Designing a minibinder against Halolactibacillus thiamine diphosphokinase

The target is thiamine diphosphokinase from Halolactibacillus, possibly a single domain of it.

Target sequence: MTIYGIVAGGPEVLLPDLTQETIDIWIGCDRGCHYILKAHLALDLAIGDFDSVSEDILEEIKQEAKSVIVYPSDKDDSDLELAIKAVDLKAGDQMVFYGVTGGRLDHAWVNVGLLKRLAMQGFQVKMVDAHHKVSFYLPGHYTLYRQSEDYLSLLPLTAKVTGVSLTGFKYPLKHAVLTEGSSLSLSNQLIEPYGSISFQSGILMVISAKEL

Starting binder sequence: MNEREEEYLETLEKQLESNEKYFEEMKEKGEPDEQFEKPIEILREYLKLLKQAKDEEEFEKLAKKYREKLEEVLQ

Nothing here has been measured; every structure and effect is a computed prediction.

Does p.Leu74Met make the binder less effective at binding the target? Yes, it is predicted to be far less effective than the starting design, which remains the reference. In binder helix 3, Leu74 rests against target Met120, Leu138 and Pro139. Methionine loses Met120, and hydrogen bonds to target His141 and Gln200 disappear elsewhere. Branched leucine probably fits this hydrophobic patch better than a long, flexible chain.

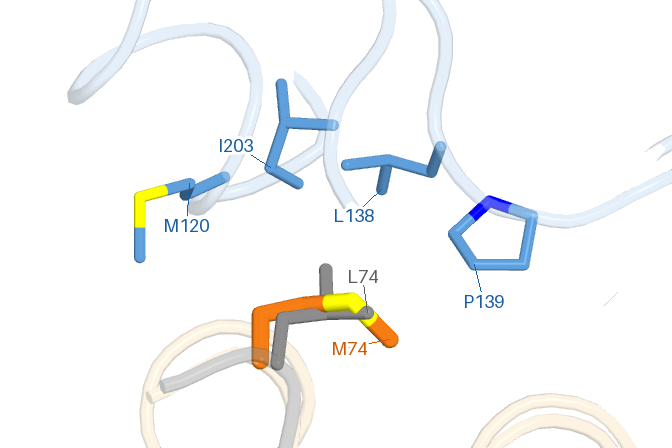
Binder p.Leu74Met beside target Met120, Leu138 and Pro139, with the old side chain gray, the new one orange and the target blue. These views use one predicted model apiece and draw its polar contacts as dashes; the text goes by what most predictions agree on, which may be fewer bonds.

Is the mutant combining p.Tyr8Met, p.Thr11Val and p.Leu74Phe worth synthesizing for tighter binding? No, it is expected to bind much worse. In binder helix 1, Met8 keeps tyrosine's contact with target Ala91 but loses Gly92, while Val11 only grazes target Met1. Binder Phe74 reaches the same partners as leucine. The missing tyrosine ring or the added bulk at position 74 could be responsible.

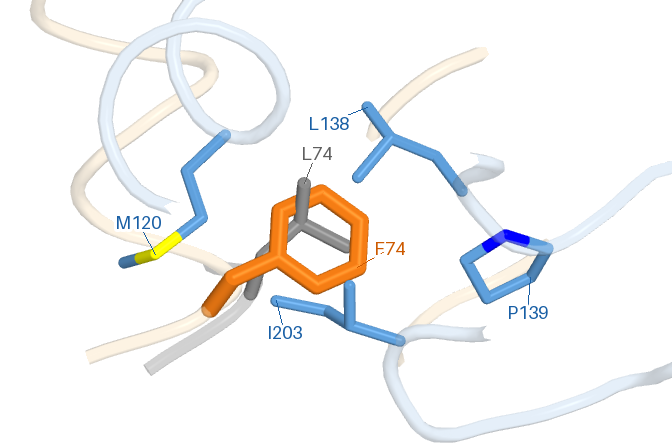
Binder p.Leu74Phe with target Met120, Leu138 and Pro139.

Plainly, does p.Phe36Arg help or harm binding? It harms predicted binding severely. Phe36, in binder helix 2, lies against target Pro139, Gly140 and Gln200, whereas arginine finds no lasting contact. Proline and glycine offer a flat ring somewhere to rest, but seemingly little to a flexible, charged side chain.

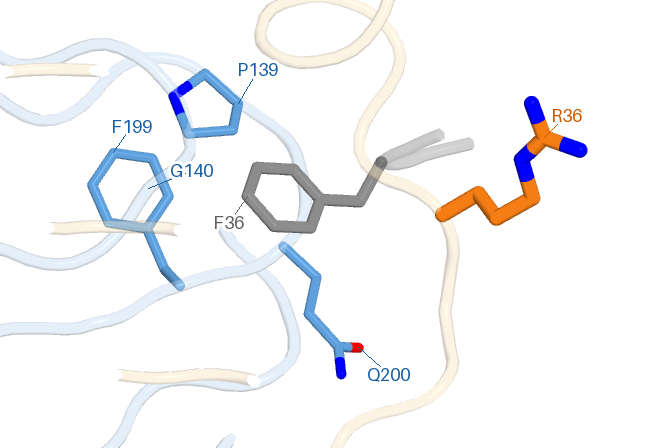
Binder p.Phe36Arg near target Pro139, Gly140 and Gln200.

Are p.Pro32Thr, p.Phe36His and p.Leu70Met tolerated together without loss of affinity? No, modelled affinity falls. Binder His36 retains target Gln200 but gives up Pro139 and Gly140, again suggesting a preference for a nonpolar ring. In binder helix 3, Met70 only brushes target Leu138, where leucine sits snugly, and binder loop residue 32 stays marginal. Their separate effects are unknown.

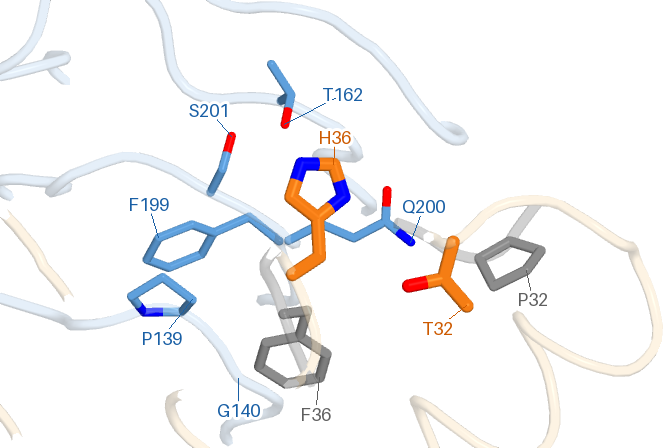
Binder p.Phe36His and p.Pro32Thr with target Pro139, Gly140 and Gln200.

Does p.Glu71His render the binder less effective? Yes, far less in the prediction. Glu71, in binder helix 3, leans on target Met120 and Gln121 and hydrogen-bonds to the latter. The mutant cannot be placed reliably on the target, so there are no new contacts to explain the loss.

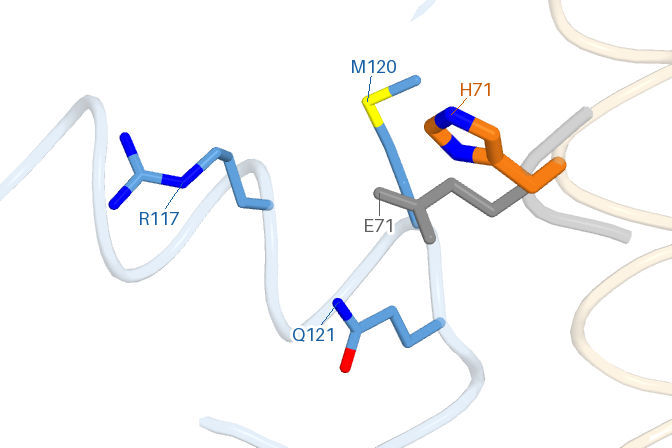
Binder p.Glu71His beside target Arg117, Met120 and Gln121.

If tighter binding is the goal, is a mutant with p.Ser18Asn, p.Pro32Leu and p.Arg67Met worth making? Likely so: predicted binding improves, and all three mutations enter the reference. In binder helix 3, Met67 keeps arginine's contacts with target Gln121 and Phe123 and adds Ala91, so an uncharged chain may suit this partly hydrophobic spot. Binder Asn18 bonds to the backbone of target His141 as serine does, and binder Leu32 stays peripheral. Elsewhere, binder Asp33 gains a hydrogen bond to target Thr162, while binder Gln15 and Asn19 lose theirs to target His141.

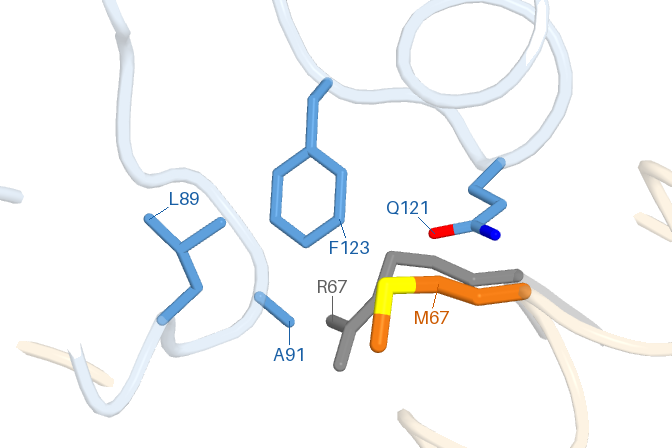
Binder p.Arg67Met among target Ala91, Gln121 and Phe123.

Does the reversal p.Asn18Ser help or harm? Neither, really: computed binding is about the same, and the reference keeps Asn18. Either side chain hydrogen-bonds from binder helix 1 to the backbone of target His141. The preceding gain therefore probably comes from binder position 67, position 32 or both.

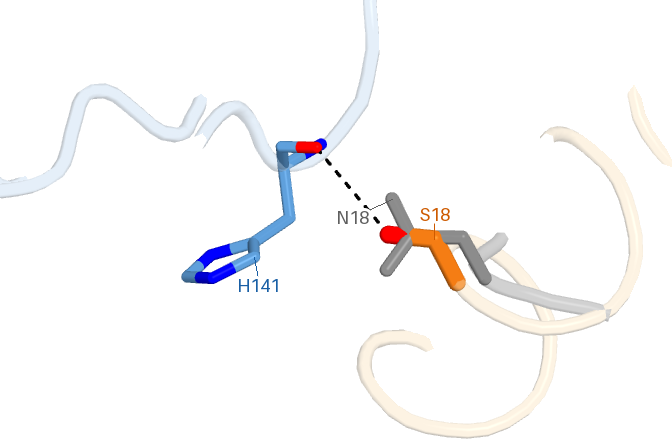
Binder p.Asn18Ser next to target His141.

Can the binder take p.Glu31Thr, p.Gln35Asn and p.Met67Tyr without losing affinity? No, predicted affinity drops sharply. Binder Thr31 preserves the loop's backbone hydrogen bond to target Gln200, but the shorter Asn35 in helix 2 loses target Ser201. Binder Tyr67 trades target Ala91 and Phe123 for Gly122, and binder Glu71 loses its hydrogen bonds to target Met120 and Gln121. A rigid ring may unsettle helix 3, though this mutant does not isolate it.

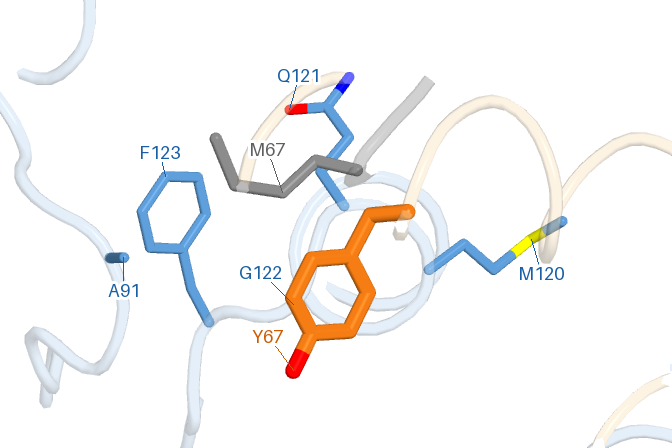
Binder p.Met67Tyr with target Ala91, Gln121, Gly122 and Phe123.

Does p.Tyr8Ala leave the binder less effective? Yes, modelled binding is much poorer. Binder Tyr8 covers target Ala91 and Gly92, and with alanine no dependable complex emerges. A methyl group presumably cannot replace a broad ring against this target loop, which fits the earlier loss of Gly92 with methionine.

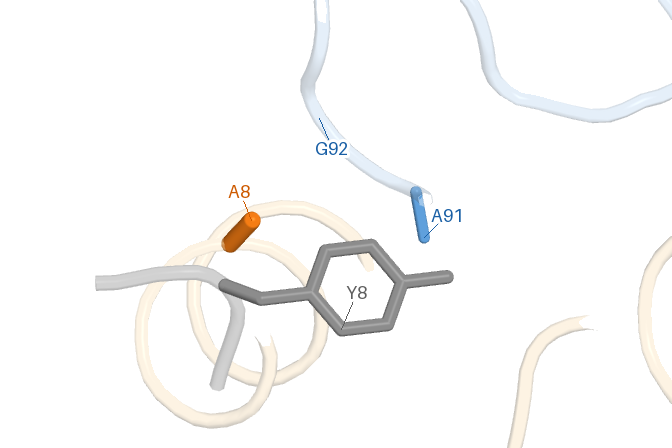
Binder p.Tyr8Ala beside target Ala91 and Gly92.

Is p.Glu7Leu worth synthesizing for a tighter binder? No, it is predicted to bind far worse. Glu7, in binder helix 1, touches target Met1 and hydrogen-bonds to its backbone. Leucine's side chain cannot form that bond, a plausible cause, although how this mutant would sit on the target is uncertain.

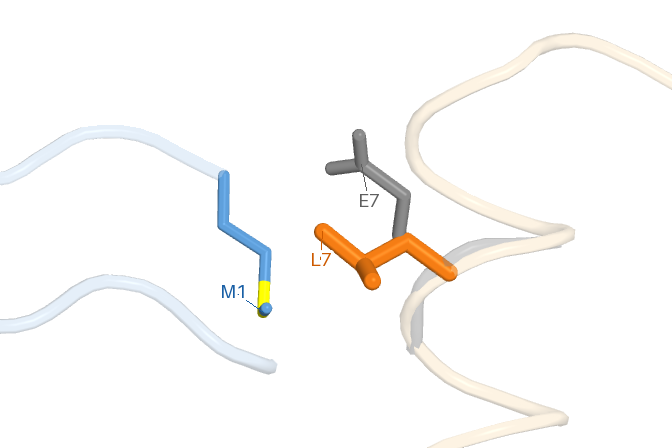
Binder p.Glu7Leu, overlaid on the reference pose, near target Met1.

Put plainly, does p.Asp33Glu help or harm? It helps predicted binding and joins the reference. Binder Asp33 already hydrogen-bonds to target Thr162 and, through its own backbone, to target Gln200. Glutamate keeps these, adds hydrogen bonds to target His175 and the Gly163 backbone, and nestles against Thr162 and His175. Since the charge is unchanged, the benefit probably lies in its longer reach from the loop.

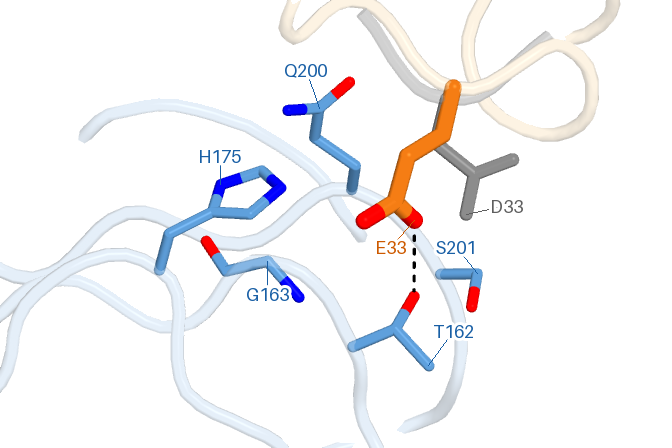
Binder p.Asp33Glu with target Thr162, Gly163, His175 and Gln200.

Is p.Glu71Ala tolerated without loss of affinity? Yes, computed affinity is essentially unchanged, and the reference stays as it is. Binder Glu71 now forms a salt bridge with target Arg117. Alanine loses this and the contacts with target Gln121, but still meets target Met120 and keeps a backbone-to-backbone hydrogen bond with it. The charge thus seems dispensable, and histidine's trouble may be its shape.

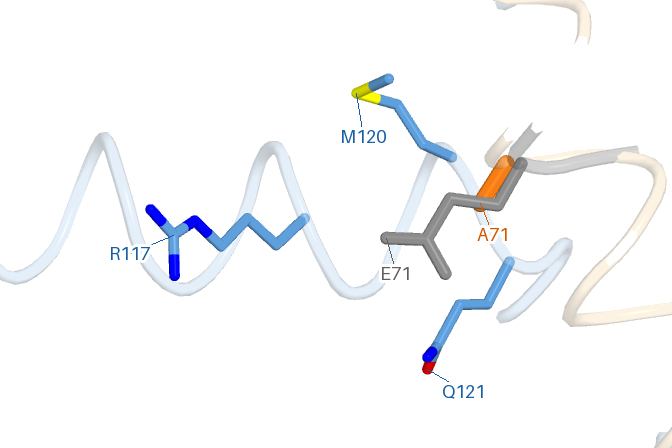
Binder p.Glu71Ala beside target Arg117, Met120 and Gln121.

Do p.Leu32Ile, p.Met67Phe and p.Leu70Tyr together make the binder less effective? Yes, by a wide predicted margin. In the reference, Met67 sits against target Ala91, Gln121 and Phe123, while binder Leu32 and Leu70 make only glancing contacts. The new rings might crowd the face of helix 3, but without a trustworthy arrangement for the mutant this is conjecture.

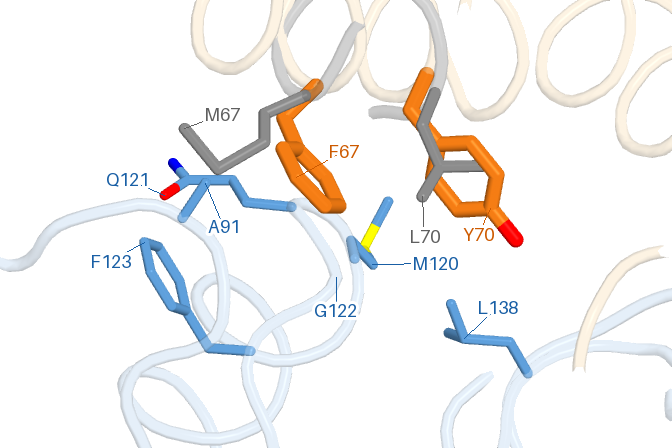
Binder p.Met67Phe and p.Leu70Tyr, overlaid on the reference pose, near target Ala91, Gln121, Phe123 and Leu138.

Would combining p.Arg4Ser, p.Leu32Ala and p.Glu71Ala be worthwhile for tighter binding? Probably not; predicted binding looks unchanged, and the combination is not kept. In binder helix 1, Ser4 loses arginine's salt bridge to target Asp93, hydrogen bond to Thr2 and contact with Lys90. Binder Ala71 again holds target Met120, and binder Ala32 skims target Gln200. Either the lost contacts matter little or opposing effects cancel.

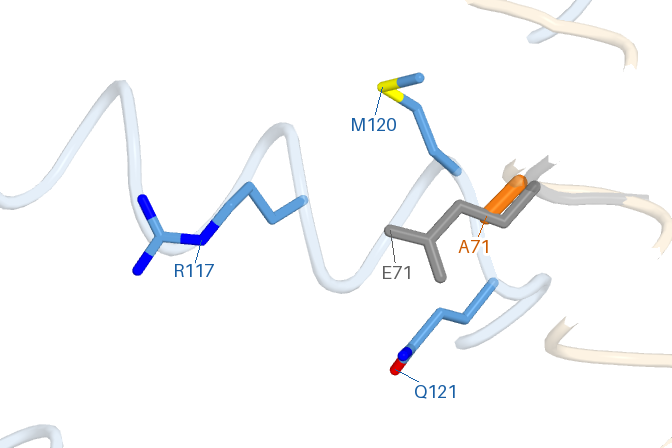
Binder p.Glu71Ala in the combined mutant, with target Arg117, Met120 and Gln121.

Does p.Gln15Arg help or harm binding? Neither, according to the prediction, so Gln15 stays. This residue of binder helix 1 has no persistent target contact in the reference, and arginine only just reaches target Gly122, apparently too lightly to matter.

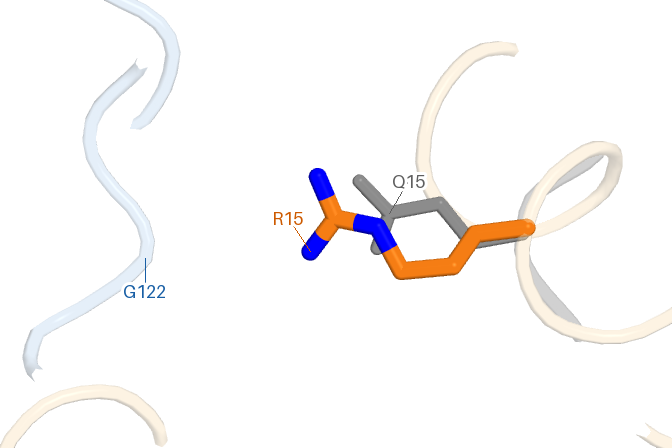
Binder p.Gln15Arg near target Gly122.

Are p.Arg4Glu, p.Glu7Asn and p.Asn18Arg tolerated with affinity intact? No, the expected loss is large, and the mutant has no convincing placement. Binder Glu4 would put a negative charge near target Asp93, binder Asn7 may be too short to bond to target Met1, and binder Arg18 adds bulk beside target His141. Any of these could contribute.

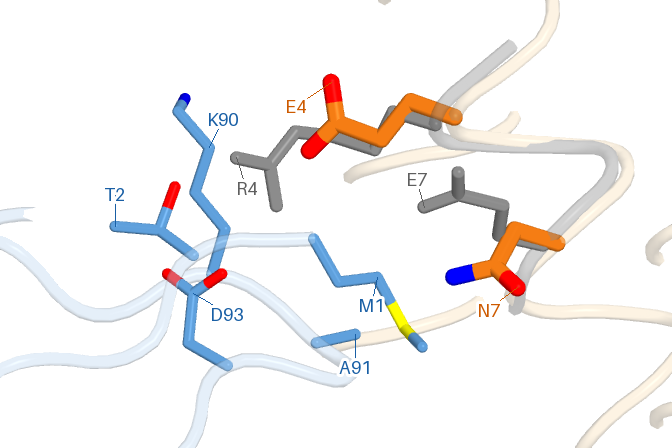
Binder p.Arg4Glu and p.Glu7Asn, overlaid on the reference pose, with target Met1, Lys90 and Asp93.

Does p.Leu32Ala alone render the binder less effective? No, it is predicted to be more effective and becomes the reference. Both side chains merely graze target Gln200, so local contacts do not explain the gain. A small residue may let the loop settle differently: binder Met26 now meets target Gln200 and binder Glu31 meets target His175, although binder Glu33 loses its hydrogen bond to that histidine. The earlier pairing with p.Arg4Ser and p.Glu71Ala may mask this benefit.

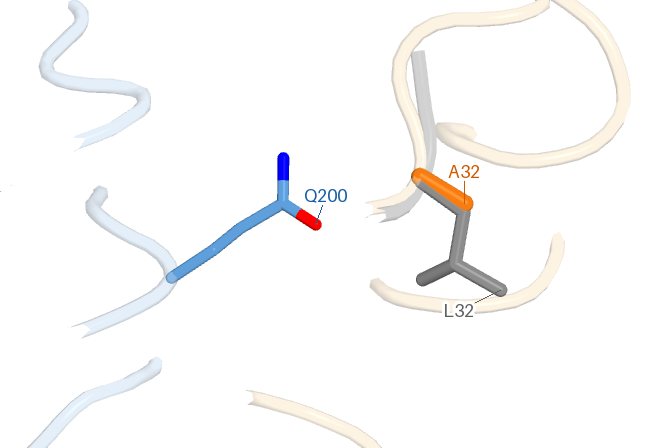
Binder p.Leu32Ala beside target Gln200.

The best design carries p.Ser18Asn, p.Pro32Ala, p.Asp33Glu and p.Arg67Met. Its interface is confidently modelled, and it is predicted to bind far better than the starting design.

Final binder sequence: MNEREEEYLETLEKQLENNEKYFEEMKEKGEAEEQFEKPIEILREYLKLLKQAKDEEEFEKLAKKYMEKLEEVLQ

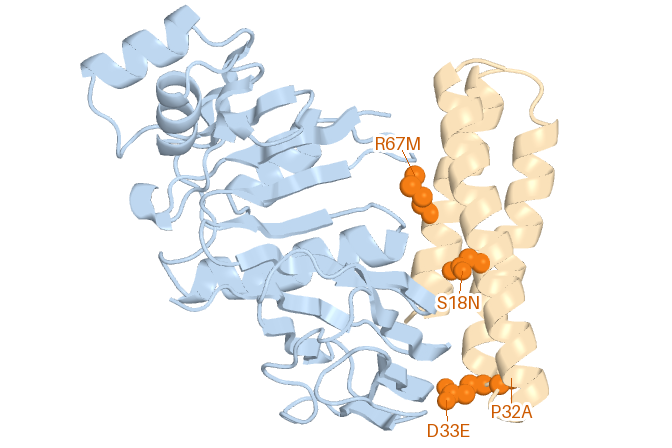
The final complex, with the target pale blue, the binder pale orange and side chains that differ from the start as orange spheres.

The predictions favor well-fitted packing from all three binder helices: Tyr8 on target Ala91 and Gly92, Phe36 on target Pro139 and Gly140, and Leu74 on target Met120, Leu138 and Pro139. Flexible, nonpolar Met67 on the binder appears to suit target Ala91 and Phe123, though it is never tested alone. Binder Tyr22 also lies against target His141 and Ser198, but is never varied.

They also favor glutamates that reach the target's backbone, from binder position 7 to target Met1 and from binder position 33 to target Gly163, with a small alanine at binder position 32. On the binder, position 18 accepts serine or asparagine, 15 glutamine or arginine, and 71 glutamate or alanine.

The binder substitutions they most clearly disfavor are leucine at 7, alanine at 8, arginine at 36, histidine at 71 and methionine at 74. Aromatic rings at 67 and 70 and a negative charge at 4 also look best avoided, although that evidence comes only from combined mutations.